The target is a phage tail terminator-like protein from Bradyrhizobium. The binding site lies across several of its strands and adjoining loops, and the binder is a helical minibinder of 79 residues. All structures and binding effects described here come from computation, not measurement.

Target sequence: MPSKAVSDAFEARLQTWPNLTACPLVEINEVSPVQKPPYLEIEWPAAVEDRMSTGKPAVFRERGGARFIITVATNAAGWKAQVIAWADELRDLFRAQAFGGVETDEVSPAVIDERNREGTKFHVPFAVAYRYDVLK

Starting binder: RDELEKAVDEYIKLFSQLFPGRGDLKEFLRELKKKVENDEEKLRELAKFFREQFLQLLAQGGSERAYEIFVSKAEEFLQ

This is the structural model for those sequences.
């Protein structure tokens, strides 16, 4: 799990994406079976913290990853082009950035794979690795 | 050199979180690190391999198939 500072920083930066109204961020535990695409989810698969210096205060570094999942409806006209464009925009938003004390560098390609189909929904994930240093 | 070793150690912990049901993974990756830690060029190559794999596995998820592919690539890294 990330620190709250990291998840808050990611969400704050995400609010600057102009298409968030059309593709709103939903809470993973609050996605119901009737949630209508399109929507965006963030997962936090891994985070670790290591002490980077001696003494007090010491530098502690959090390193981890955020997994973004764009879900679109496959019965909407132009859905594949739309999800590719949104993935490109979101990846640009988070590539090589500094925000809220969080630093990012590379982002993954978006994964477009027919195994990501779930009925009339199609899921497109990509990942952002991050670093967050704090004095304690 | 010290920065490379720290980065490798961080990735080993991160991989263990991506595959929490694989209790032997951390020790396997630590043994891999030991084989290259005295060769700075190979240690740099290992750190790059881990960075690329971590990003890819984050996007794909931590399935059993992803685990098997990752371990296989790690074993081939040192051949």
């Amino acid at each position: 799990m990330p620190s709250k500072a990291v998840s808050d920083a990611f969400e704050a930066r995400l609010q600057t994406w102009p298409n968030l109204t059309a593709c709103p961020l939903v809470e993973i535990n609050e996605v119901s079976p009737v949630q209508k695409p399109p929507y965006l989810e963030i997962e936090w698969p891994a985070a670790v913290e290591d002490r980077m210096s001696t003494g007090k205060p010491a530098v502690f570094r959090e390193r981890g990853g955020a997994r973004f999942i764009i879900t679109v409806a496959t019965n909407a006209a132009g859905w594949k082009a739309q999800v590719i464009a949104w993935a490109d925009e979101l990846r640009d938003l988070f590539r090589a950035q500094a925000f809220g004390g969080v630093e990012t560098d590379e982002v993954s390609p978006a994964v477009i794979d027919e195994r990501n189909r779930e009925g009339t929904k199609f899921h497109v994930p990509f990942a952002v690795a991050y670093r967050y240093d704090v004095l304690k | 050199r010290d920065e490379l070793e720290k980065a490798v150690d961080e990735y080993i912990k991160l991989f263990s979180q991506l595959f929490p049901g694989r209790g032997d993974l951390k020790e396997f990756l630590r043994e891999l690190k030991k084989k290259v830690e005295n060769d700075e060029e190979k240690l740099r190559e290992l750190a790059k391999f881990f960075r690329e794999q971590f990003l890819q596995l984050l996007a794909q998820g931590g399935s059993e198939r992803a685990y098997e592919i990752f371990v296989s690539k790690a074993e081939e890294f040192l051949q």

The binder's first helix lies along target residues Pro45 to Asp50 and Arg63, while its third helix meets the strands around target Gly65 and Ala127 and the loop carrying Glu106. Mutations always refer to the binder.

## Both contact helices

What does Glu10Gln + Gln17Arg + Leu55Trp + Ala59Ser do to the starting design?

It is predicted to be neutral and is not kept. Gln10 trades a salt bridge with target Arg63 for hydrogen bonds to Arg63 and Asp50, removing a like-charge pairing with the latter. Trp55 leaves target Val107 and Ala127 and reaches Pro109. Gains and losses may cancel.

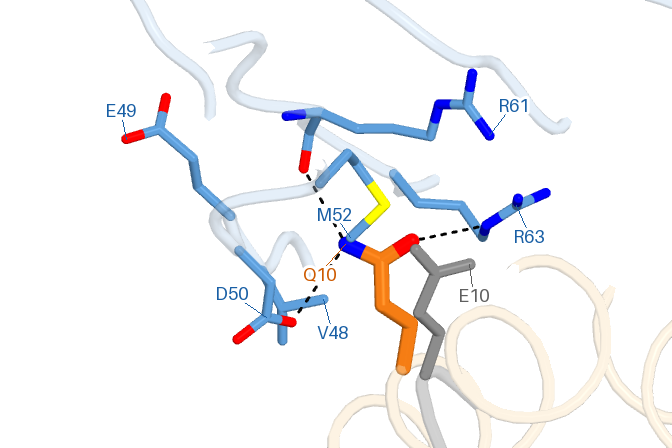
Glu10Gln near target Asp50, Arg61 and Arg63, with the old side chain gray, the new one orange and target residues blue. Only one of the repeated predictions is pictured each time, with dashes for its possible hydrogen bonds; the text follows the consensus of the predictions, so the two can differ.

## Positions 7 and 58

How does Ala7Glu + Leu58Met fare?

Computed binding goes up, making this the best design so far. Met58 keeps leucine's contacts with target Pro45, Gly65, Ala127 and Arg67 and adds Ala129, while binder Phe54 gains target Gly65 and Ala129. Flexible methionine may fit these small residues better. Glu7 only grazes target Arg63, but neither mutation is tested alone.

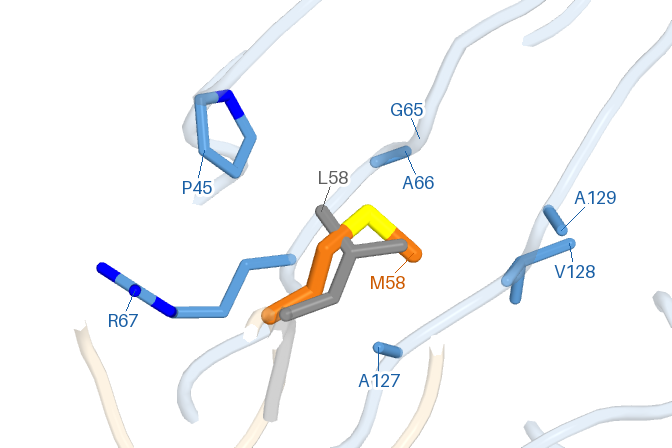
Leu58Met with target Pro45, Gly65, Ala127 and Ala129.

## The third helix

Does Glu52Lys + Gln53Asn matter?

Predicted binding is essentially unchanged, and the pair is left out. Neither position touches the target steadily before or after, which probably explains why even a charge reversal passes unnoticed.

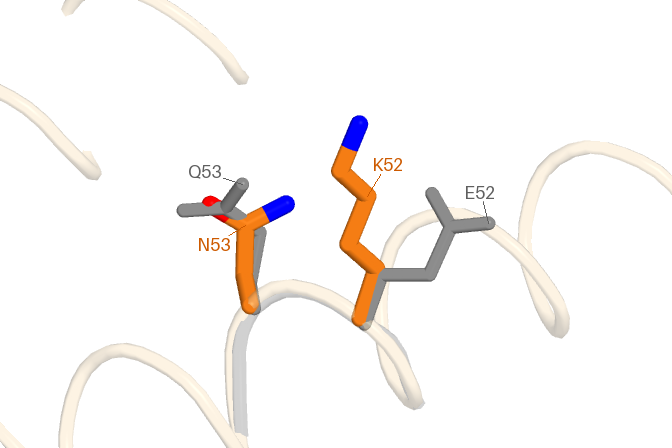
Glu52Lys + Gln53Asn, with no target residue near enough to draw.

## Aromatics on the first helix

What follows from Glu10Trp + Leu18Tyr?

Predicted binding is much weaker than for the best design so far. Trp10 spreads over target Asp50, Met52, Arg61 and Arg63 but cannot form the salt bridge, and binder Tyr11 and Leu14 lose Arg63. Tyr18 keeps target Pro45 but not Ala46. The rings may displace their neighbors.

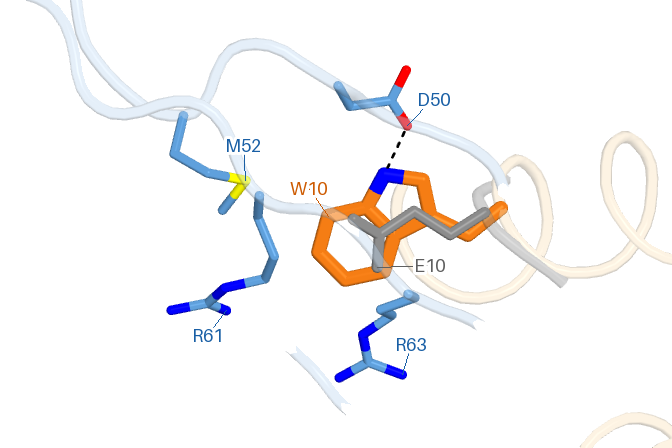
Glu10Trp with target Asp50, Met52, Arg61 and Arg63.

## The hydrophobic center

And Leu14Phe + Arg51Tyr + Phe54Asn + Leu55Thr?

The calculation strongly disfavors it. Phe14 loses target Ala47, Val48 and Arg63, Asn54 has no steady partner, and Thr55 withdraws from target Val107 and Ala127 to Ala129. A new hydrogen bond from Tyr51 to target Glu106 apparently cannot replace so much packing.

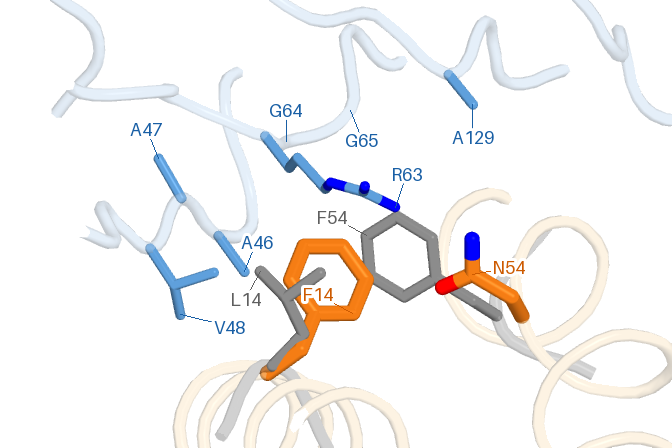
Leu14Phe and Phe54Asn with target Ala46, Val48, Gly64 and Ala129.

## Around the end of the third helix

What is the effect of Arg51Gln + Leu57Ile + Gln60Asn + Gly62Ala?

It is expected to enhance affinity, and this variant becomes the best design so far. The contacts do not explain why. Gln51 only brushes target Asp105 and Glu106, Asn60 stays on the fringe of target Arg67 and Val111, and Ile57 and Ala62 have no steady partners. Binder Met58 even loses target Ala129.

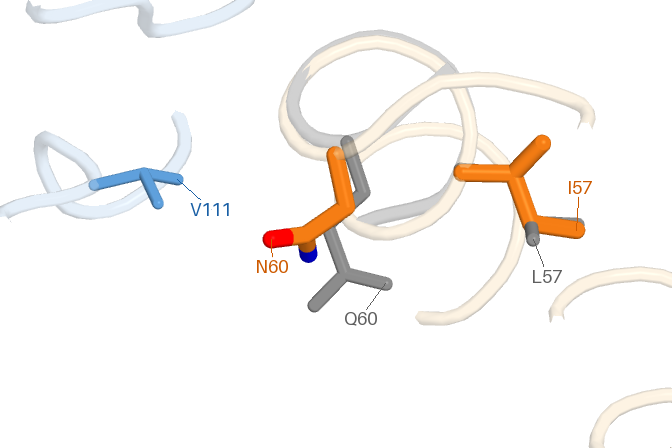
Gln60Asn and Leu57Ile near target Val111.

## Two neighboring pairs

Can the interface take Lys13Met + Leu14Lys + Phe54Trp + Leu55Phe?

Computed binding falls sharply, and the binder can no longer be placed with confidence. Any explanation must rest on the old contacts: methionine cannot keep the salt bridge to target Asp50, and Lys14 puts a positive charge where leucine packs against target Val48 and the positive Arg63.

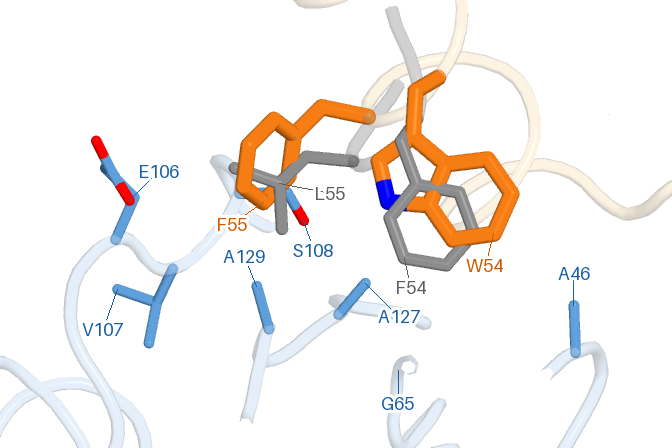
Leu55Phe and Phe54Trp with target Gly65, Val107, Ala127 and Ala129.

## Isoleucines and a tryptophan

What about Leu14Ile + Leu18Ile + Phe54Trp + Leu55Ile?

This is predicted to be strongly deleterious. Ile14 loses target Ala46 and Ala47, Ile18 hardly reaches Pro45 and Ala46, and Ile55 loses Val107, Ala127 and Val128. Trp54 gives up target Gly65 and Ala129 for Ala46. Isoleucine branches closer to the backbone than leucine, so shape may matter as much as hydrophobicity.

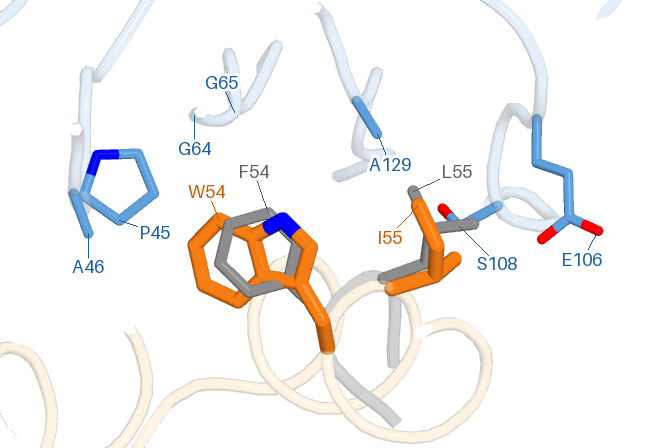
Leu55Ile and Phe54Trp with target Ala46, Gly64, Glu106 and Ala129.

## Positions 13 and 55

How does the calculation treat Lys13Arg + Leu55Tyr?

Predicted binding is far weaker. Arg13 preserves the contacts with target Val48 and Asp50, so suspicion falls on Tyr55, which hydrogen-bonds to the backbone of target Glu106 but loses Val107, Ala127 and Val128. Bulk alone is an incomplete explanation, since Trp55 appears in an earlier neutral variant.

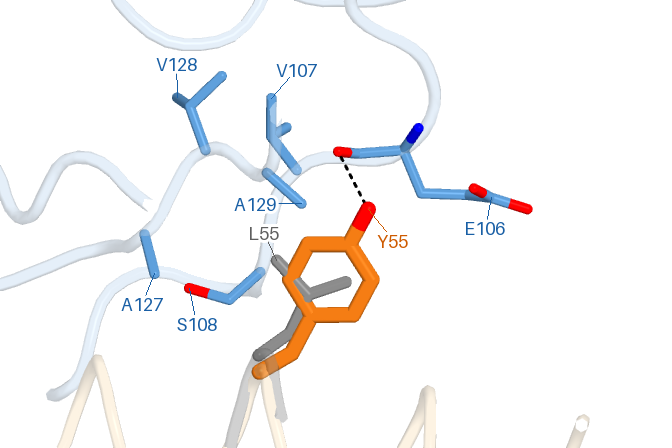
Leu55Tyr with target Glu106, Val107, Ala127 and Val128.

## Positions 6 and 17

Does Lys6Arg + Gln17Ile shift anything?

The pair is predicted to be neutral and is not adopted. Arg6 still packs against target Met52, and Ile17 against target Ala46. Hydrogen bonds to the target backbone at Met52 and Ala47 disappear, which suggests that they are dispensable.

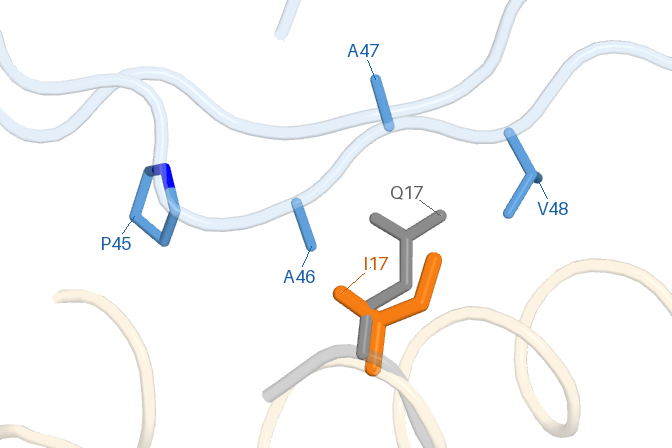
Gln17Ile with target Pro45, Ala46, Ala47 and Val48.

## Valine and histidine

What happens with Leu14Val + Gln51His?

Computed binding goes down steeply. His51 gains a hydrogen bond to target Glu106, but Val14 holds only target Val48, losing Ala46, Ala47 and Arg63. Valine is probably too short to span the neighboring strands as leucine does.

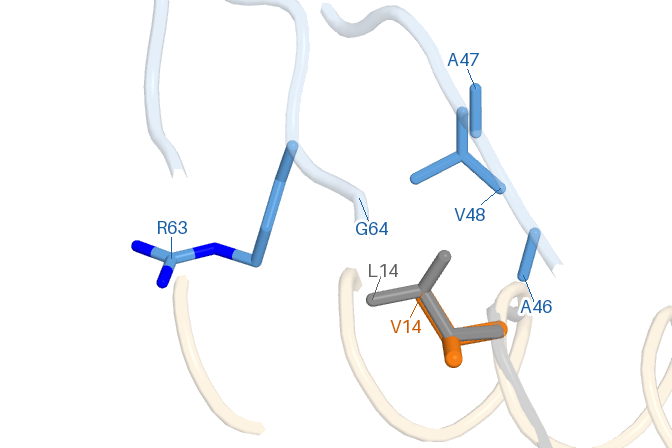
Leu14Val with target Ala46, Ala47, Val48 and Arg63.

## Positions 17 and 18

Where does Gln17Val + Leu18Phe lead?

It is expected to reduce affinity. Val17 drops the hydrogen bond to target Ala47, though the neutral variant with Ile17 does too. Phe18 meets target Pro45 and Ala46 just as leucine does. The ring may fit less well, but the contacts leave the cause open.

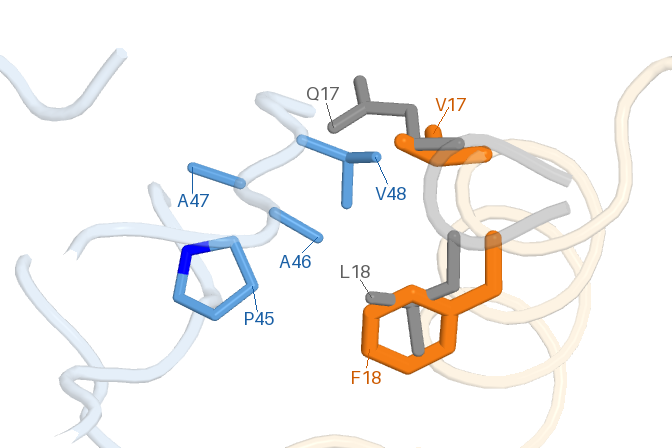
Gln17Val + Leu18Phe with target Pro45, Ala46 and Ala47.

## Branched side chains

How does Leu14Ile + Ala59Val compare?

It is heavily disfavored by the calculation. Val59 adds target Val111 and Pro125 while keeping Phe126 and Arg67. Ile14 again loses target Ala46 and Ala47, and binder Leu18 slips off target Pro45. Poorer first-helix packing is a plausible cause, although crowding by Val59 cannot be excluded.

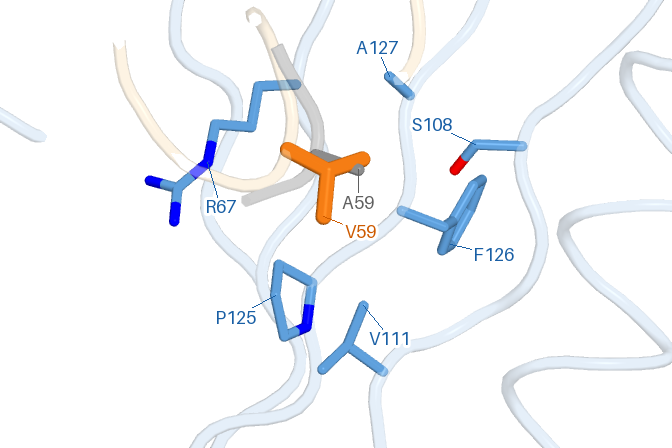
Ala59Val with target Arg67, Val111, Pro125 and Phe126.

## Moving charges

What comes of Glu7Leu + Lys13Ile + Leu18Glu + Lys48Ile?

Predicted binding is much weaker. Leu7 packs against target Arg63, and Ile48 has no steady partner. Ile13 forfeits the salt bridge to target Asp50, though binder Lys6 forms one instead. Glu18 loses target Pro45 and sets a charge against nonpolar Ala46, which is likely to be costly.

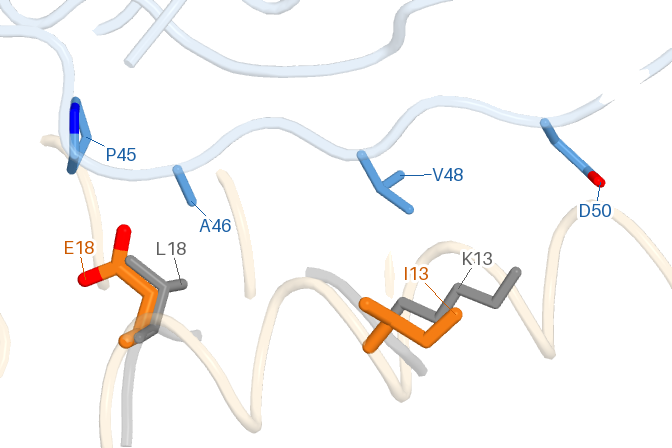
Leu18Glu and Lys13Ile with target Pro45, Ala46, Val48 and Asp50.

## Charged for charged

Does Glu10Asp + Glu41Lys + Lys48Arg + Arg65Glu make a difference?

Computed binding holds about level, so these mutations are not retained. The shorter Asp10 still pairs with target Arg63, while Lys41 and Arg48 make no steady contact. Glu65 gains a salt bridge to target Arg115, outside the main site, with no evident net benefit.

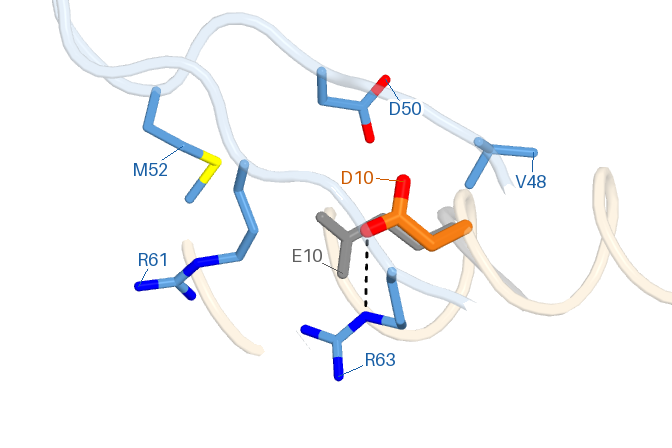
Glu10Asp with target Val48, Asp50 and Arg63.

## Positions 6, 55, 58 and 60

What does Lys6Asn + Leu55Phe + Met58Arg + Asn60Thr bring?

It is predicted to be highly deleterious, and no reliable binding arrangement emerges. Arg58 would bring a positive charge to a nonpolar patch beside target Arg67. Phe55 also appears in the other variant that cannot be placed, so either could be responsible.

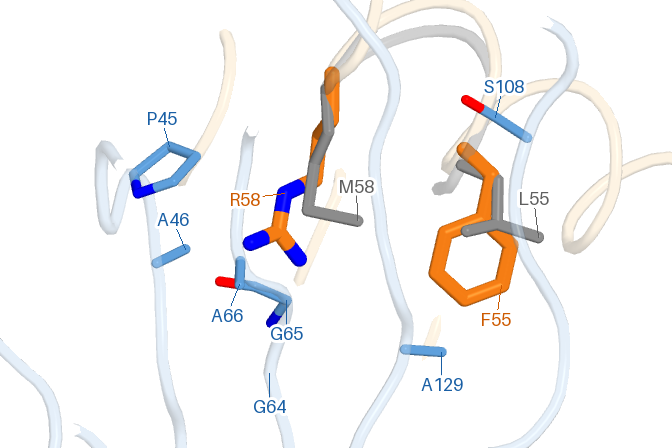
Met58Arg and Leu55Phe with target Pro45, Gly65, Ser108 and Ala129.

## The resulting design

The best design overall carries Ala7Glu + Arg51Gln + Leu57Ile + Leu58Met + Gln60Asn + Gly62Ala. Its predicted binding is far stronger than that of the starting design, and its interface is modelled with confidence.

Final binder: RDELEKEVDEYIKLFSQLFPGRGDLKEFLRELKKKVENDEEKLRELAKFFQEQFLQIMANGASERAYEIFVSKAEEFLQ

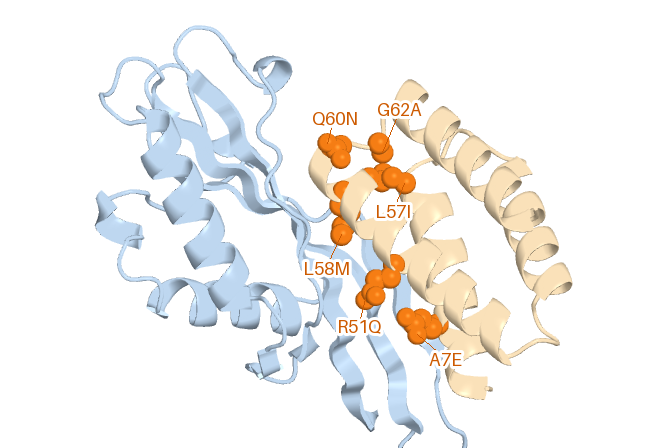
The whole final complex, with the target pale blue, the binder pale orange and side chains that differ from the start as orange spheres.

## What the target wants

The predictions favor closely fitted hydrophobic side chains over the target's strands. On the binder's first helix, that means Leu14 across target Ala46, Ala47, Val48 and Arg63, and Leu18 on Pro45 and Ala46. On the third, it means Phe54 over target Gly64 and Gly65, Leu55 between Val107 and Ala127, flexible Met58 by Pro45, and small Ala59 against Phe126. Mutations always come in groups here, so these preferences are inferences.

Around that core, the favored design pairs binder Glu10 with target Arg63 and binder Lys13 with target Asp50. Glutamine or aspartate seems acceptable at binder position 10, and positions 6, 17, 52 and 53 tolerate some change.

The calculation disfavors variants that replace binder Leu14, Leu18 or Phe54, even with similar hydrophobic residues, or that put a charge at position 14, 18 or 58. Leucine is also the safest choice at position 55, where only tryptophan appears without a predicted loss. Avoid trading this packing for a hydrogen bond at the rim.